Client: The surface this minibinder covers is a mix of helices, loops and strand on a DUF2284 domain-containing protein from an Acidobacteriota bacterium.

Target sequence: MERWVRKALEAGFDEAGELDCALLVARPEVRDACRANSCRRYGTSWSCPPGCGTLEECAARLRRYSKGLIVQTVGRLEDEFDGEGMMAAAERHAETFRRLTAELRREFPGMLPMGTGSCSRCDSCTYPDAPCRDPFGASPPMEAYGILVADACRSSGIPYYHGKGTITYTACFLLR

Starting binder: QKEKELFEKFKKLMEERFGFDFDDEDIVFLLELPDGGAFIINSKGNIEPLDDFDEDIDDEVFLQFLYQHFWQNYLR

Predicted complex (target, then binder):
Amino acid sequence: MERWVRKALEAGFDEAGELDCALLVARPEVRDACRANSCRRYGTSWSCPPGCGTLEECAARLRRYSKGLIVQTVGRLEDEFDGEGMMAAAERHAETFRRLTAELRREFPGMLPMGTGSCSRCDSCTYPDAPCRDPFGASPPMEAYGILVADACRSSGIPYYHGKGTITYTACFLLR
Amino acid sequence: QKEKELFEKFKKLMEERFGFDFDDEDIVFLLELPDGGAFIINSKGNIEPLDDFDEDIDDEVFLQFLYQHFWQNYLR
Repeated sequence: MERWVRKALEAGFDEAGELDCALLVARPEVRDACRANSCRRYGTSWSCPPGCGTLEECAARLRRYSKGLIVQTVGRLEDEFDGEGMMAAAERHAETFRRLTAELRREFPGMLPMGTGSCSRCDSCTYPDAPCRDPFGASPPMEAYGILVADACRSSGIPYYHGKGTITYTACFLLR
Repeated sequence: QKEKELFEKFKKLMEERFGFDFDDEDIVFLLELPDGGAFIINSKGNIEPLDDFDEDIDDEVFLQFLYQHFWQNYLR
């Protein structure tokens, strides 16, 4: 795992840590928040509810893994309303995430990448009309699986928050 | 309840700055904080913690996390 933490930092993430997948908890309260559809992504892809399965099915999928990698992009903001800075950090995070996903896929064909938001691998998702084009490449958000991102950070020994004037984007890879 | 007062302050700020009308939106936030607190907040100002939580929350941190969550879901 130390090799992959190092490779994540070399890829451009600002923080990276080992993730013990046994510590991931699928919480019903987190999944229930998705049903409220505040992000407007509920029912729009195979990676978000209901397309990603029931919480029980998601929990069972998590239990297939023991080791993972958690990664973060930390953006510095000019003030608390710096949307341009937040967007720039999000774009940098997404690019680094895509690159590391491709690299890890070669060594870990069955890994589950979990991004910051709903899956963006396709121009338009096949949900619900056809099966997912790449079920192993699809990247659900951690919240769709009932995971509190802050809990995943604490379990991995990395901070959830990097201080005043920053924004943090967190993702993970369930490797094996 | 301090979190409710902060959320009302946040709503007023978003209305003034962006013209957003929370009465026309059915919004639910899952808000995670750096000290491990997590809340479900709706646009009517109801705030329910996910776990028992009795730590004082820095006002600026709470508002910062509210804004960042809102921006990611509604403004960008």

Consultant: Every structure and outcome here is a model's prediction, with no laboratory measurement behind it. Each variant edits the binder and is compared with the baseline, the best design so far.

Client: Take E32W+Q68Y+Y74S first. Glu32, on the first strand, hydrogen-bonds to the backbone of target Val149 and Ala150. On the second helix, Gln68 and Tyr74 bond to the backbone of target Thr166 and Ser38, respectively.

Consultant: This is a poorer predicted binder. Those hydrogen bonds disappear and the binder shifts. Trp32 meets target Val30 and Leu148, and Tyr68 reaches target Tyr169, but added bulk apparently cannot replace the polar anchors.

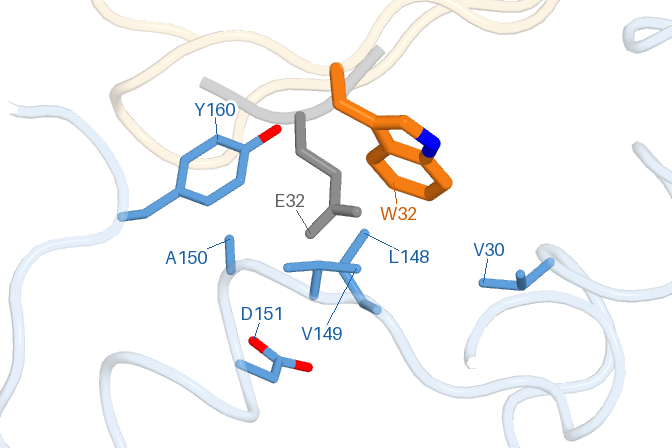
E32W near target Val30, Leu148, Val149 and Ala150, with the old side chain gray, the new one orange and target residues blue. Dashes in these pictures mark polar contacts in a single prediction; the text counts only contacts that most of the models share.

Client: What about Q64E+W71F on the second helix? Gln64 bonds to the target's Thr166 backbone, and Trp71 rests against target Gly83, Met86 and Met87.

Consultant: Predicted affinity is essentially unchanged, so the baseline stays. Glu64 bonds to the target's Gly165 backbone instead, and Phe71 covers the same patch, suggesting a smaller ring suffices.

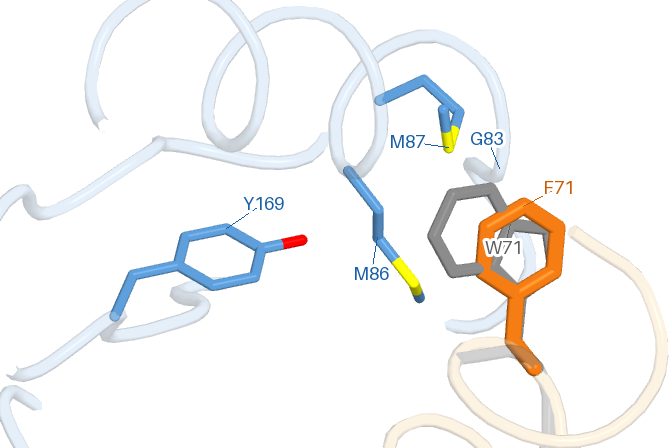
W71F beside target Gly83, Met86 and Met87.

Client: And L50I+E60D? Leu50, on the third strand, touches target Glu29 and Leu148; helical Glu60 forms a salt bridge with target Lys164.

Consultant: The pair is computed to be favorable and becomes the baseline. Ile50 keeps only the Glu29 contact, and Asp60 retains the bridge. Isoleucine generally suits strands, but the contacts don't explain the gain.

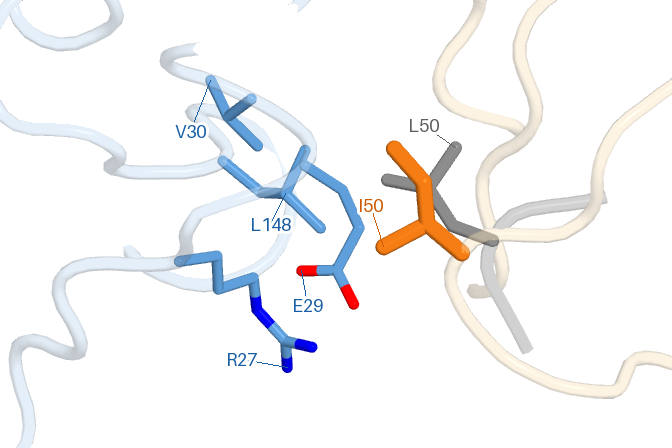
L50I near target Glu29 and Leu148.

Client: How does L30F+L33F+R76K fare? On the first strand, Leu30 touches target Ala33, while Leu33 grazes target Ala150 and Tyr160. Terminal Arg76 lies against target Met87.

Consultant: The prediction hardly moves, and none is kept. Phe30 adds target Leu148, Phe33 stays peripheral and Lys76 draws away from Met87. Binder Gln68 and Tyr74 lose their backbone bonds, so the effects may cancel.

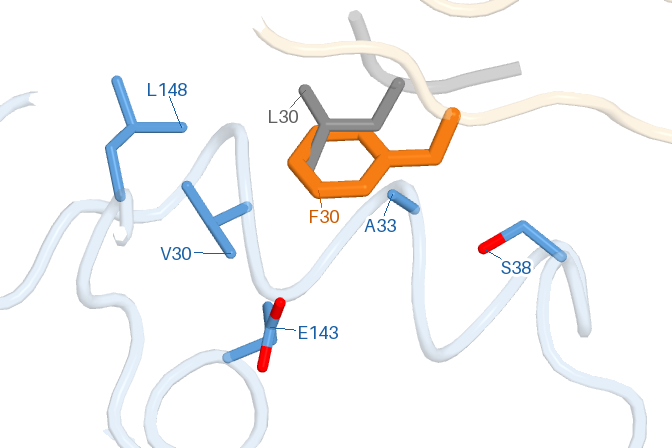
L30F near target Ala33 and Leu148.

Client: Consider Y67F+W71Y, on the second helix. Tyr67 contacts target Glu80, Phe81 and Met86, and Trp71 covers target Gly83, Met86 and Met87.

Consultant: That gives a predicted gain, and both carry forward. Phe67 sits against target Phe81, Gly83 and Met86, with Tyr71 over Gly83 and Met87. The rings may fit this largely nonpolar patch better, though neither edit can be credited alone.

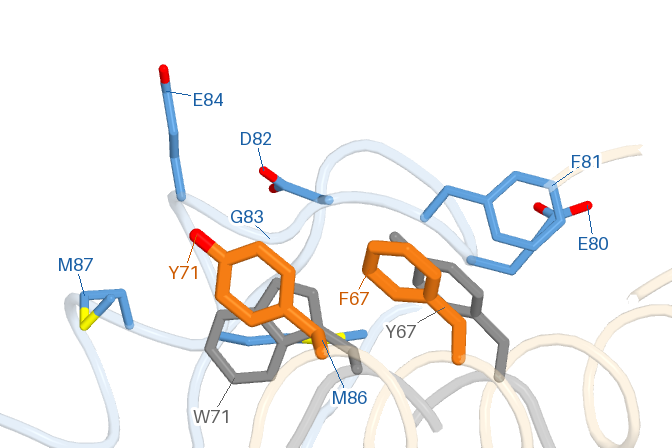
Y67F+W71Y against target Phe81, Gly83, Met86 and Met87.

Client: What of L33Y+F67N? Leu33 only skims target Tyr160, while Phe67 occupies that nonpolar patch.

Consultant: Predicted affinity is far lower, and the baseline stands. The binder has no reliable placement, so new contacts can't be read. Small, polar asparagine plausibly leaves the patch uncovered, but Tyr33 could contribute too.

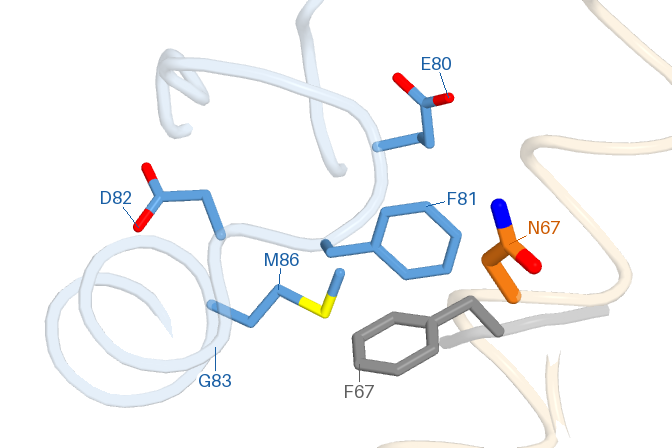
F67N with target Phe81, Gly83 and Met86.

Client: And Q72E alone? Gln72, on the second helix, brushes target Arg41, Thr116 and Tyr169.

Consultant: It is neutral in the prediction and isn't adopted. Glu72 hydrogen-bonds to target Tyr169, a bond that may only repay the cost of taking a charge out of water.

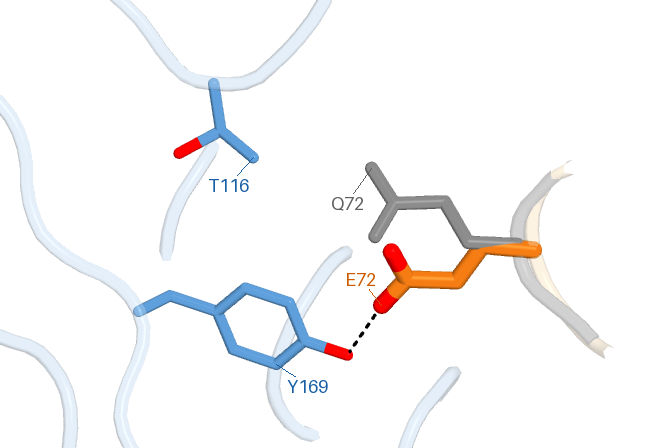
Q72E near target Thr116 and Tyr169.

Client: What happens with I50V+F67L? Ile50 touches target Glu29, and Phe67 spans target Phe81, Gly83 and Met86.

Consultant: A large predicted loss rules it out. Val50 still meets Glu29, but Leu67 touches target Glu80 and Phe81, leaving Gly83 and Met86. Together with the asparagine variant, this suggests position 67 needs an aromatic ring, although neither variant isolates it.

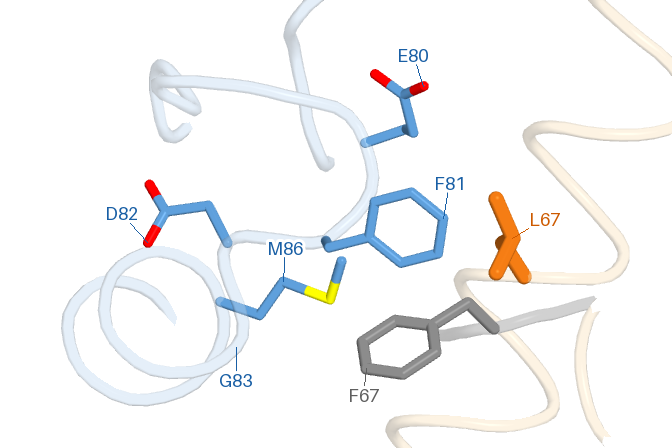
F67L beside target Glu80, Phe81, Gly83 and Met86.

Client: Then L30Y+I40L+L63F? Leu30 and Ile40, on the first and second strands, both touch target Ala33; Leu63, on the second helix, touches target Phe81.

Consultant: This is a better predicted binder and the new baseline. Tyr30 stays on Ala33, Leu40 extends to target Ala36, and Phe63 adds target Glu80. Binder Phe10 also reaches Phe81. Fuller coverage of both patches is a likely reason.

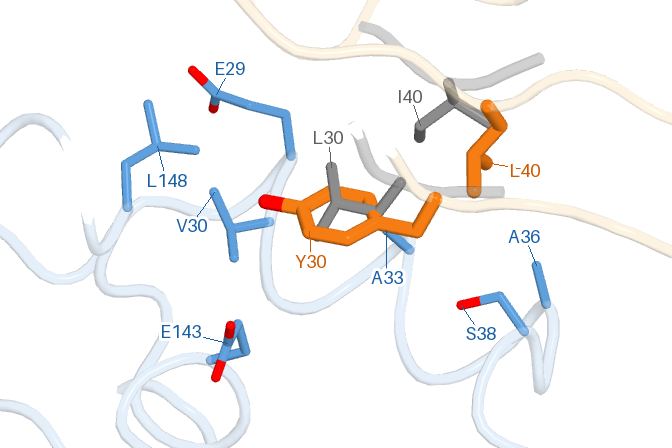
L30Y+I40L near target Ala33, Ala36 and Glu143.

Client: How about D51K? Asp51, on the third strand, forms a salt bridge with target Arg27, touches target Leu148 and lies near the like charge of target Asp151.

Consultant: Predicted affinity is higher, so Lys51 joins the baseline. It bridges to Asp151 and keeps the Leu148 contact, despite nearby target Arg27 and Arg154. Pairing with the acid apparently outweighs that repulsion, perhaps helped by lysine's reach.

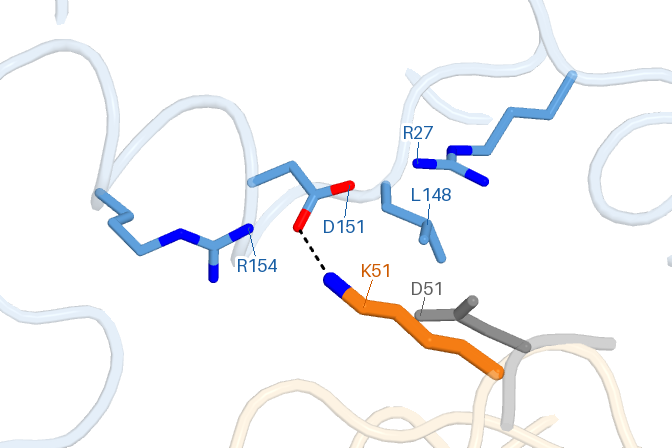
D51K among target Arg27, Leu148, Asp151 and Arg154.

Client: What does Q64E+Y71F do here? Gln64 touches target Leu77 and Glu80 and bonds to the Thr166 backbone; Tyr71 lies over target Gly83 and Met87.

Consultant: It makes no appreciable predicted difference, leaving the baseline in place. Glu64 moves to target Lys164 and the Gly165 backbone, while Phe71 adds target Met86. Both positions again seem to tolerate similar side chains.

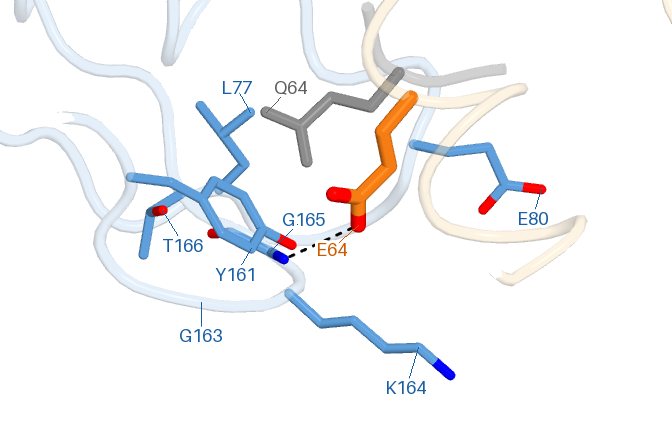
Q64E near target Lys164, Gly165 and Thr166.

Client: And P34I+F65Y? Pro34, in a loop, and Phe65, on the second helix, both lean on target Tyr161.

Consultant: The combination is computed to be strongly unfavorable and is dropped. Ile34 still touches Tyr161, but Tyr65 only grazes it, and binder Asp58 loses its bridge to target Lys164. Losing proline's rigidity or accommodating the added hydroxyl could be responsible.

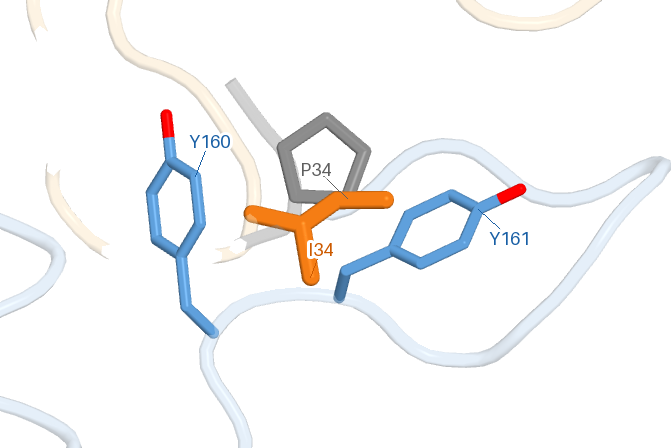
P34I beside target Tyr160 and Tyr161.

Client: What about R17F+F63G? Arg17, on the first helix, just brushes target Phe81, while Phe63 rests on target Glu80 and Phe81.

Consultant: The result is a predicted loss, so neither stays. Phe17 finds no lasting contact and Gly63 scarcely reaches Phe81. Glycine probably hurts by removing the ring and loosening the helix.

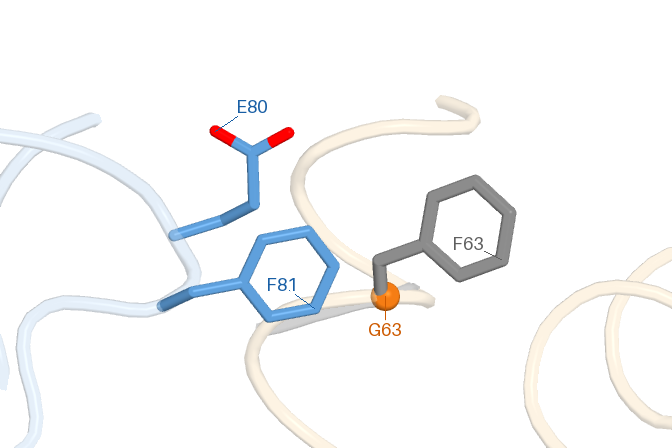
F63G near target Glu80 and Phe81.

Client: And E8F? Glu8, on the first helix, has no consistent contact with the target.

Consultant: Predicted affinity stays level, and so the baseline is retained. Phe8 makes no stable contact either, which probably explains why the ring adds nothing.

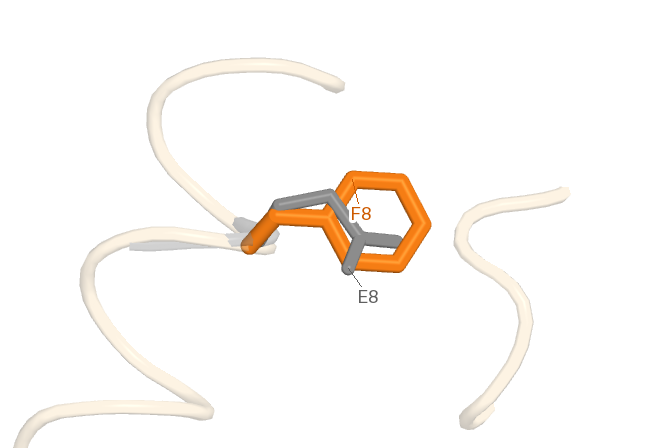
E8F, with no target residue close enough to draw.

Client: How does A38Y+Y74D fare? Ala38, on the second strand, lightly touches target Leu148, and Tyr74 lies along target Arg40.

Consultant: It is a much poorer predicted binder and is set aside. Tyr38 hydrogen-bonds to target Glu29 and meets Leu148, and Asp74 bridges to Arg40, yet binder Phe63 loses target Phe81. Crowding at position 38 or removing the ring at 74 may outweigh the new bonds.

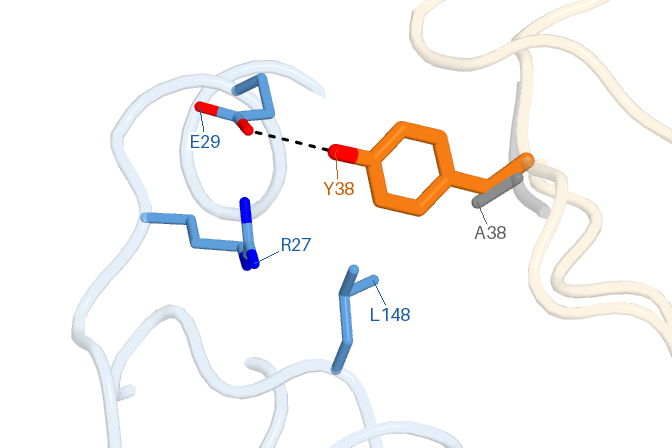
A38Y near target Glu29 and Leu148.

Client: Which design comes out best overall?

Consultant: The one carrying L30Y+I40L+L50I+D51K+E60D+L63F+Y67F+W71Y, a far better predicted binder than the start, with a confidently modelled interface.

Final binder: QKEKELFEKFKKLMEERFGFDFDDEDIVFYLELPDGGAFLINSKGNIEPIKDFDEDIDDDVFFQFLFQHFYQNYLR

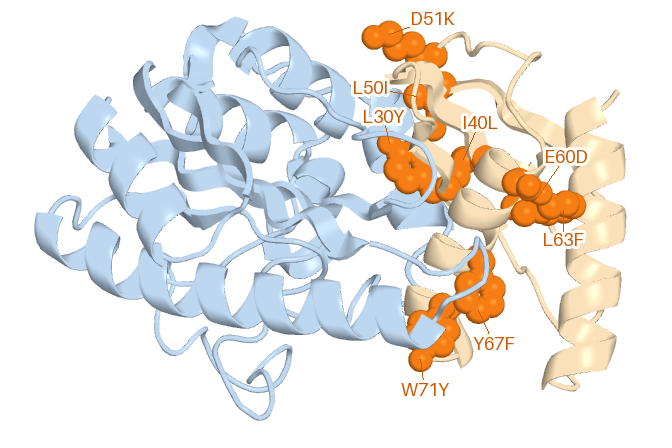
The whole final complex, with the target pale blue, the binder pale orange and side chains that differ from the start as orange spheres.

Client: So what does this target want from a binder?

Consultant: The predictions favor aromatic rings at binder positions 63, 67 and 71, covering target Phe81, Gly83, Met86 and Met87, with some latitude at 71. They favor Tyr30 and Leu40 over target Ala33, and Pro34 and Phe65 against target Tyr161. Among polar contacts, they favor binder Glu32 bonding to the target's Val149 and Ala150 backbone, acids at 58 and 60 facing target Lys164, and lysine at 51 facing target Asp151.

They argue against giving up the rings at 63, 67 or 74, or placing bulky aromatics at 32 or 38, though those lessons all come from combined edits. An extra hydrogen bond or salt bridge does not by itself ensure higher predicted affinity.